Designing a minibinder against a type III secretion effector

An arginine, long and positively charged, follows a run of tyrosine, isoleucine and phenylalanine on one strand of the target, a type III secretion system effector protein from Enterobacterales.

Target sequence: MKDAYESVRKTKHGKEMIDKLESSNHTYIFREPRKGMEHTCYDPTEFIFYIEKDSDHTSCQSQGKDKACKMTPTPLSVVIAHEMGHAMGEKDDDPGHMNNVKKYENPVRKEMGIPDRMKY

Starting minibinder, 72 residues: MAKIFFDGDLGFVKDEEFDREFEEFYRENYDRIRRQMEKFPNYPDFDSEASIRERALDQFLKKVFEEREAAQ

Predicted structure:
């Protein structure tokens, strides 16, 4: 999990998010979800990132212009970047739930050479 | 000070002294933590001892880790 966190730091957009976390007055934890919880998520009241390390995370990844996106395994670093977007204030309350993906996840994907996620 | 902790950072300190200190922390903070959870009942069985204990453990681990970082 720490290696994936450091991979996010190597991107410009990821470093901006990490710098905000690390400069805050909050203590953050990255851990596996509790038994009985929903899968990967962020708890804004305790500042806990629940990250499933061994889950088959998938997302609909761009295949270029005029092609339908393809459900593709999501790297753990991209999963973490998405959840950091929630810590930056994006709550998935917009229609289609793409604001976090567009604002925080896809910029990190681009820097890593990973195609954009096209759907929530 | 480090503000970011990972599972490995929090799971390595489990001995009799840790357990004793945690039980004292749990006892001292039970009502506060239970009231926090009652306000936002997002867990199944949010008022169960097991759920309150898990949240207390996360808070205690943050405290212990912060104290160790400050002592160095």

All structures and the effects of all substitutions are inferred from computer prediction, not measured. Each mutant is made from the running best, initially the starting design, and every substitution is in the binder.

1. Which tag fits Y to L at position 43: better, worse or tie? Result: A predicted tie. This loop position trades an aromatic ring for a smaller aliphatic side chain. Neither version can be placed reliably on the target, so there are no contacts to compare. The starting design stays.

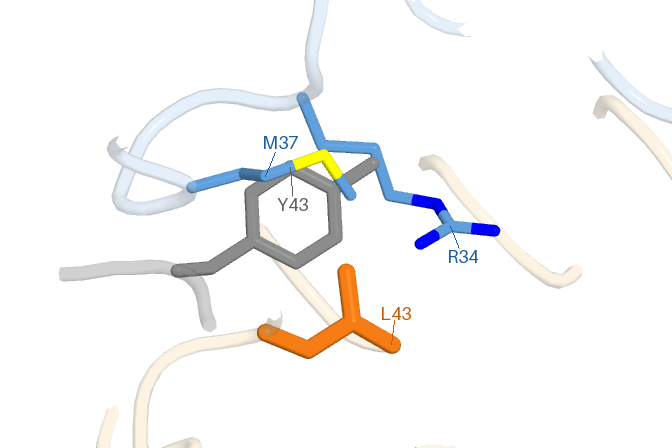
Y to L at position 43 near target R34 and M37, with the old binder laid onto the new pose, the old side chain gray, the new one orange and target residues blue. Each close-up shows one of several predicted models, with close polar atoms joined by dashes; only those that persist from model to model count as bonds in the text.

2. Is a mutant with I to V at position 33, K to S at position 39 and E to A at position 69 worth pursuing? Result: Not for binding, which is predicted to be about unchanged. Binder V33 and S39 lie in the first helix and A69 in the second, and none stays in touch with the target. The substitutions are dropped.

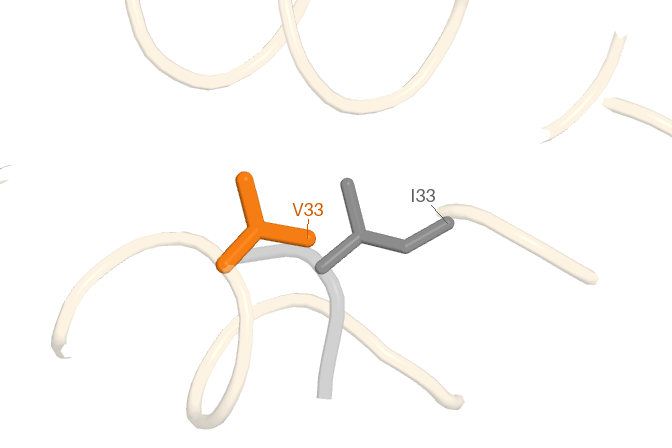
I to V at position 33, with no target residue close enough to draw.

3. True or false: L to Y at position 57 changes binding very little? Result: False; predicted binding improves. Where the starting design has no dependable placement, the mutant rests Y57, in its second helix, against target R31. An aromatic ring offers a broad face to an arginine's flat, charged end, which may explain its advantage over leucine. This mutant becomes the running best.

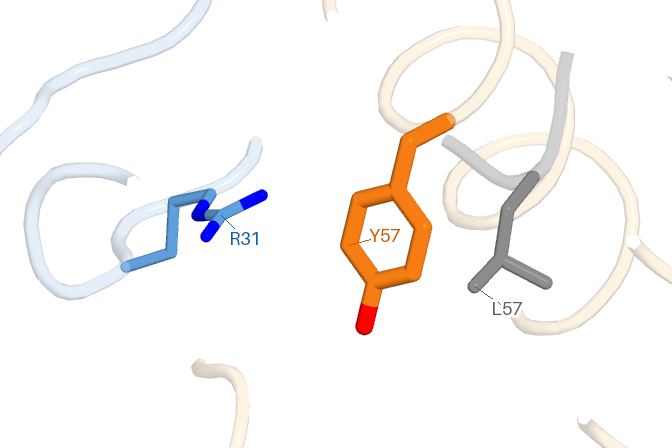
L to Y at position 57, with target R31.

4. Is a colleague right that F to V at position 6, D to E at position 9 and E to Y at position 54 together weaken binding? Result: Yes, predicted binding is far weaker. In the running best, strand residue F6 nestles among target M1, K2, Y5 and F30, and loop residue D9 hydrogen-bonds to the backbone of target K2. Binder E54, in the second helix, forms a salt bridge with target R34. The mutant has no reliable pose. Losing the ring or the salt bridge could be responsible, but the effects cannot be separated, and the mutant is discarded.

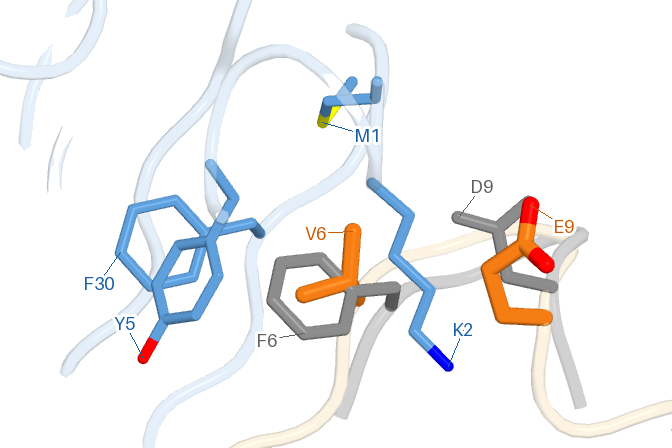
F to V at position 6 and D to E at position 9, with target M1, K2, Y5 and F30.

5. Is F to A at position 40 better, worse or the same for binding? Result: Better, as modelled. This loop position makes no lasting contact with the target as either residue, and elsewhere binder D58 loses its salt bridge to target R34. The contacts do not explain the gain. The running best now carries A40 alongside Y57.

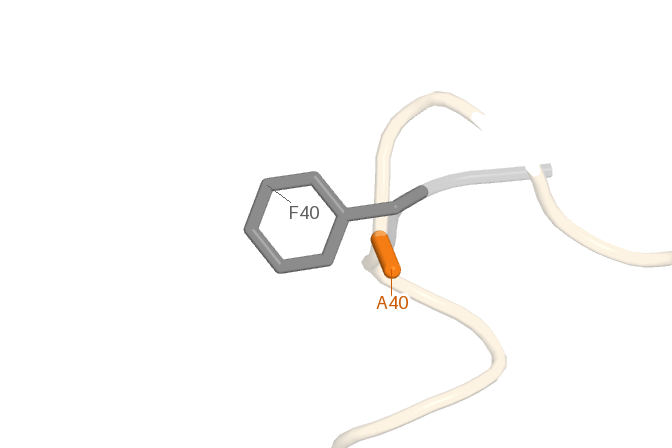
F to A at position 40, with no target residue near enough to show.

6. Would D to E at position 7 with R to S at position 55 hurt the binder's grip? Result: Yes, it is expected to weaken binding. Binder E7, just past the strand, keeps the backbone hydrogen bond to target F30 and adds a salt bridge to target R31. In the second helix, however, binder R55 pairs with target E46, whereas serine only grazes target R34. Among other shifts, binder Y57 leaves target R31. The lost charge pair plausibly outweighs the new one, and the running best stands.

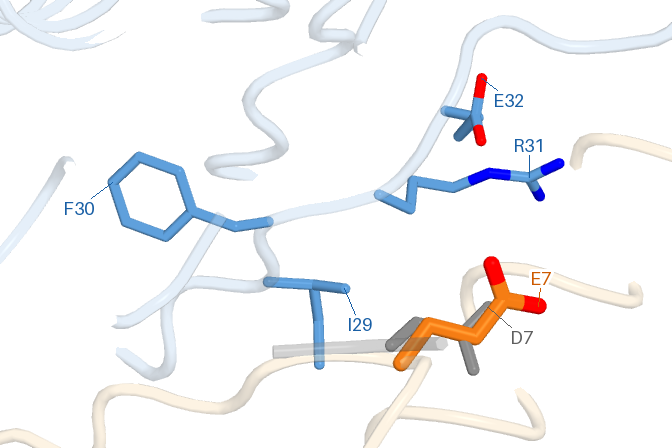
D to E at position 7, with target I29, F30, R31 and E32.

7. Better, worse or tie: which describes I to F at position 4, E to D at position 54 and R to N at position 55? Result: Worse, by a large predicted margin. Binder I4, on the strand, fits among target Y5, E22, Y28 and F30, while binder E54 and R55 pair with target R34 and E46 respectively. The mutant's placement is uncertain. Phenylalanine may crowd the pocket, aspartate has less reach and asparagine has no charge, so any of them could contribute. None is kept.

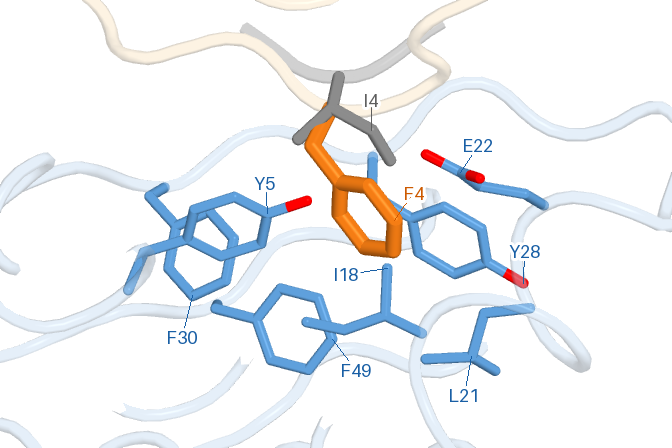
I to F at position 4, with target Y5, I18, L21, E22, Y28, F30 and F49.

8. Is R to S at position 55, by itself, worth pursuing? Result: No, it is predicted to bind far worse. Binder R55 lies against target E46 and complements its charge, and with a short, neutral serine there the design no longer docks convincingly. This isolates position 55 as important and suggests that binder E7 cushions the same loss in mutant 6. The arginine stays.

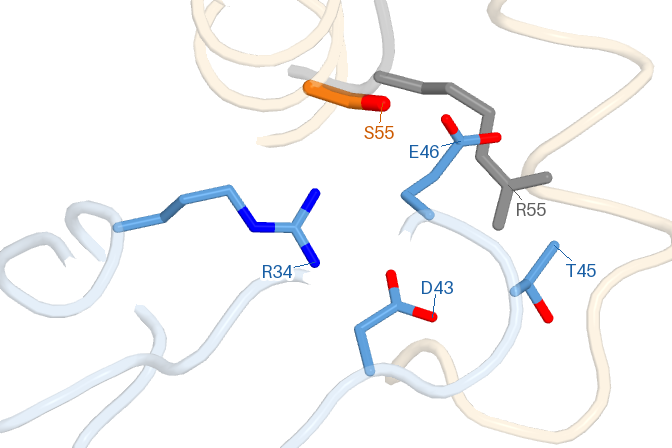
R to S at position 55, with target R34, D43, T45 and E46.

9. True or false: F to L at position 5, R to V at position 55 and Y to F at position 57 together change binding very little? Result: False; predicted binding deteriorates sharply. Binder F5 leans on target T27 and pairs its backbone with target Y28 and F30, joining strand to strand. Binder R55 and Y57 meet target E46 and R31 respectively. No trustworthy pose remains in the mutant. Removing the arginine could suffice, given mutant 8, so the other substitutions cannot be judged. All are set aside.

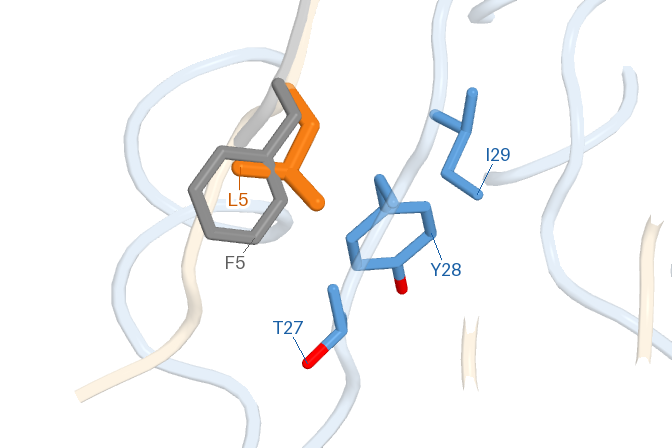
F to L at position 5, with target T27, Y28 and I29.

10. Is it true, as a colleague thinks, that D to Q at position 9, D to N at position 58 and L to A at position 61 give poorer binding? Result: Yes, the prediction agrees. Binder D9 hydrogen-bonds to the backbone of target M1 and K2. In the binder's second helix, D58 forms a salt bridge with target R31, touches target I48 and hydrogen-bonds to target Y50, while L61 covers target I29. The mutant cannot be positioned with confidence. Alanine may leave target I29 exposed, though no single cause is isolated. The running best is unchanged.

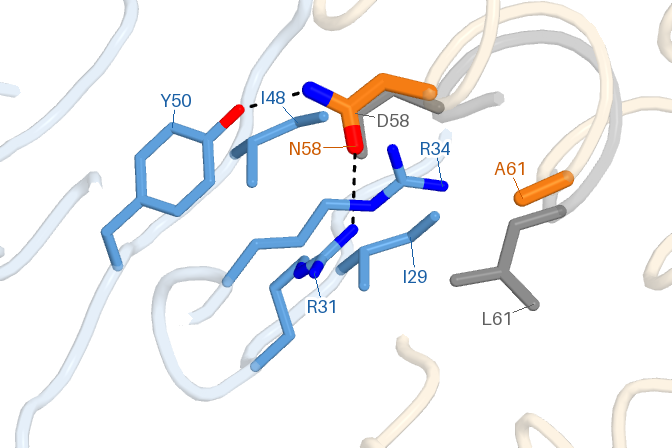
D to N at position 58 and L to A at position 61, with target I29, R31, R34, I48 and Y50.

11. Is a mutant with D to E at position 7, G to E at position 8 and D to N at position 58 better, worse or the same? Result: Far better in predicted binding. Binder E7, a carbon longer than aspartate, gains a salt bridge to target R31. Where the loop glycine has no steady partner, binder E8 hydrogen-bonds to the backbone of target M1 and K2 and pairs with target K53. Binder N58 exchanges the salt bridge to target R31 for a hydrogen bond and still meets target I48 and Y50. Binder D9 also gains a salt bridge to target K2. A more acidic loop seems to suit these basic residues, but the credit belongs to the set, and all three substitutions enter the running best.

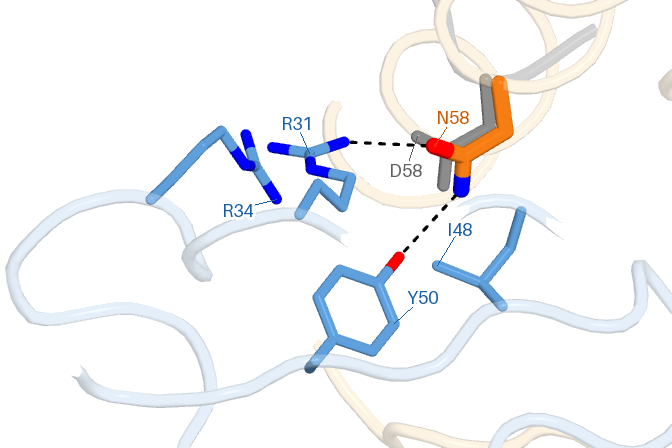
D to N at position 58, with target R31, R34, I48 and Y50.

12. Would D to V at position 45 loosen the binder's hold? Result: No, binding is expected to hold about steady. Neither the acid nor the hydrophobic valine engages the target consistently from this loop, which probably explains the indifference. The running best keeps D45.

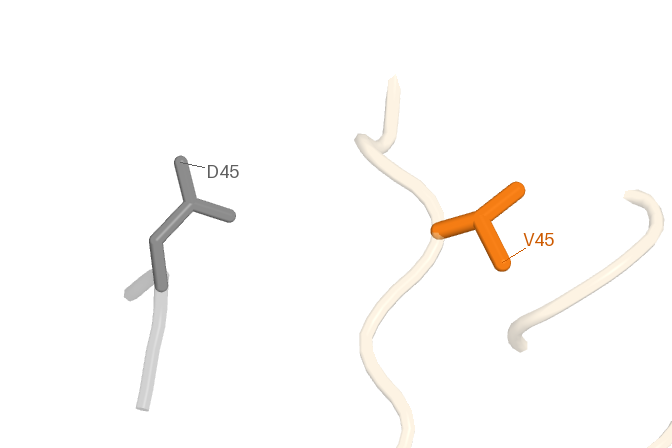
D to V at position 45, with the old binder laid onto the new pose and no target residue close enough to draw.

13. Which tag fits M to Q at position 1 with A to Q at position 2: better, worse or tie? Result: Better, by prediction. Beforehand, binder M1 brushes target S24, and binder A2 touches target E22 and shares a backbone hydrogen bond with target S24. Neither glutamine holds a contact. Instead, binder K3 takes up target E22 and S24 while giving up its backbone bond to target H26, and binder K62 settles against target E46. Other contacts lapse, including binder I4 with target Y28, so the benefit appears indirect. Both glutamines are carried forward.

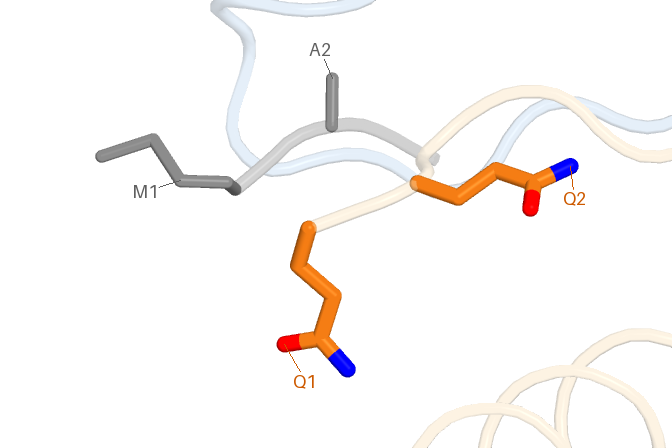
M to Q at position 1 and A to Q at position 2, with the old binder laid onto the new pose and no target residue near enough to show.

14. Is K to E at position 3 with F to Y at position 65 worth pursuing? Result: No, its computed binding is far worse. Binder E3 retains the backbone bond to target Y28 but loses the lysine's contacts with target E22 and S24, perhaps because the glutamates repel each other. In the second helix, binder F65 rests on target I29, while the more polar tyrosine has no stable contact. Either substitution could be costly, and neither is kept.

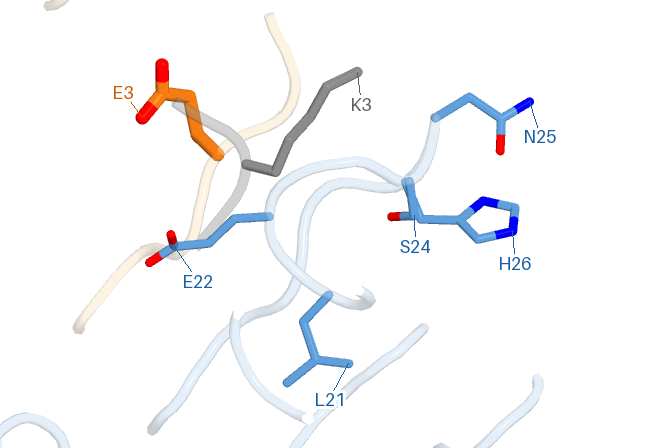
K to E at position 3, with target L21, E22, S24, N25 and H26.

15. True or false: F to W at position 6 with E to M at position 7 makes little difference? Result: False; modelled binding deteriorates. Binder W6 touches the same target residues as phenylalanine. Binder M7 keeps the backbone bond to target F30 and still lies along target R31, but cannot form the salt bridge. Binder E8 and D9 also lose contacts with target K2. The missing charge is a likely factor, although tryptophan's bulk may contribute. The running best stands.

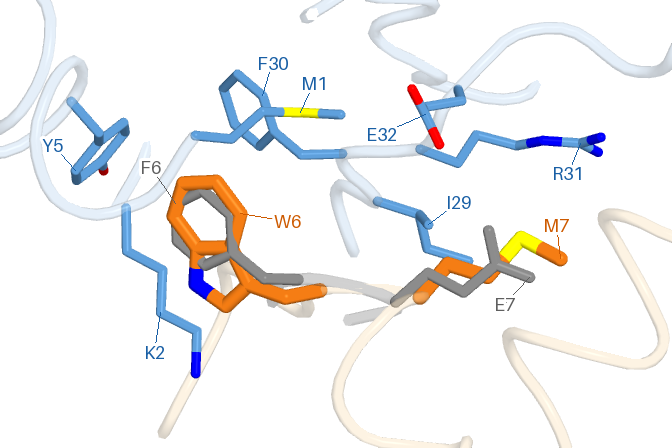
F to W at position 6 and E to M at position 7, with target M1, K2, Y5, I29, F30, R31 and E32.

16. Is a colleague right to expect poorer binding from E to Q at position 7? Result: Yes, predicted binding is weaker. Glutamine nearly matches glutamate in shape, and it preserves the backbone bond to target F30 and the packing against target R31. The salt bridge disappears, as does the packing of binder K62 against target E46. This points to the charge itself being useful, and binder E7 stays.

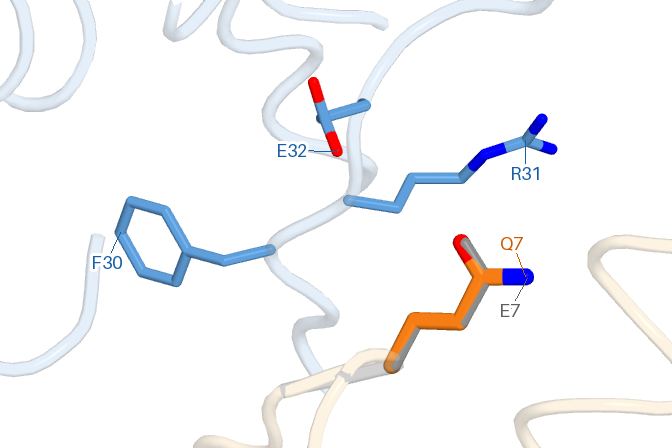
E to Q at position 7, with target F30, R31 and E32.

17. Is R to K at position 55 with E to Y at position 66 better, worse or the same? Result: About the same, as predicted. Binder K55 preserves the salt bridge to target E46 and adds a hydrogen bond to target T45. Farther along the helix, binder Y66 hydrogen-bonds to target T27, as the glutamate does, and also rests against it. Either positive side chain seems to serve at position 55, but the running best is not replaced.

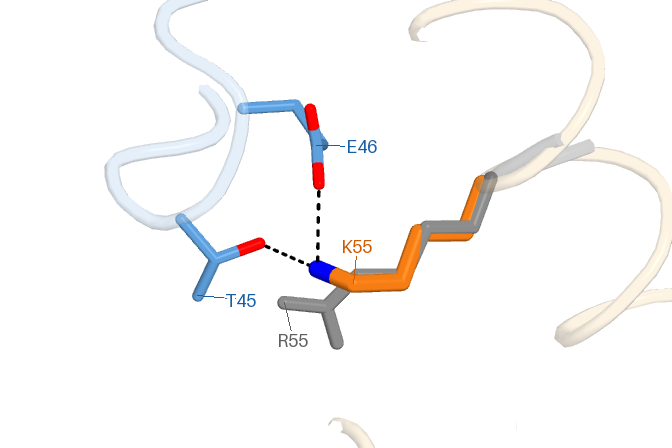
R to K at position 55, with target T45 and E46.

The best design overall is mutant 13, which is predicted to bind far better than the start. It differs from the starting binder by Q1, Q2, E7, E8, A40, Y57 and N58.

Final sequence: QQKIFFEEDLGFVKDEEFDREFEEFYRENYDRIRRQMEKAPNYPDFDSEASIRERAYNQFLKKVFEEREAAQ

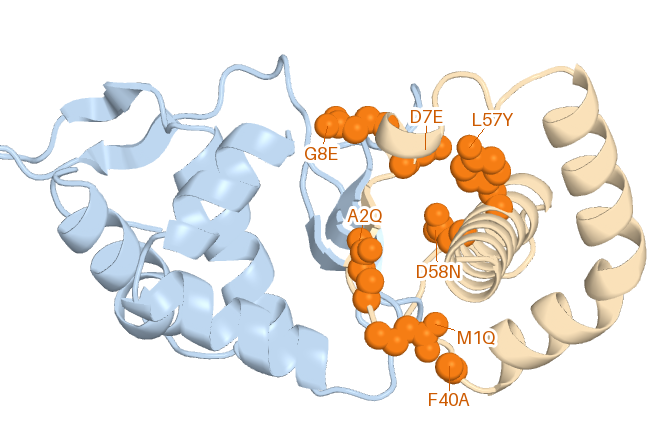
The whole final complex, with the target pale blue, the binder pale orange and the side chains that differ from the start as orange spheres.

The predictions favor a binder that pairs its backbone with the target strand at Y28 and F30, with hydrophobic side chains like binder I4 and F6 against target Y5 and F30. They favor a lysine at binder position 3, beside target E22, and an acidic loop at positions 7 to 9, facing target R31 and K2. Within that loop, the evidence is clearest for glutamate at position 7.

Along the binder's second helix, the predictions favor a long, positive side chain at position 55 for target E46 and tyrosine at position 57 for target R31. Binder E54 pairs with target R31 and R34, binder N58 hydrogen-bonds to target R31 and Y50, and hydrophobic binder L61 and F65 cover target I29, although these positions are never tested alone.

The clearest things to avoid are removing the negative charge at binder position 7 and removing the positive charge at position 55. Mutants that enlarge position 4, resize position 6, make position 3 acidic, replace the glutamate at position 54 or uncover target I29 are also predicted to bind worse, though each carries other substitutions that may share the blame.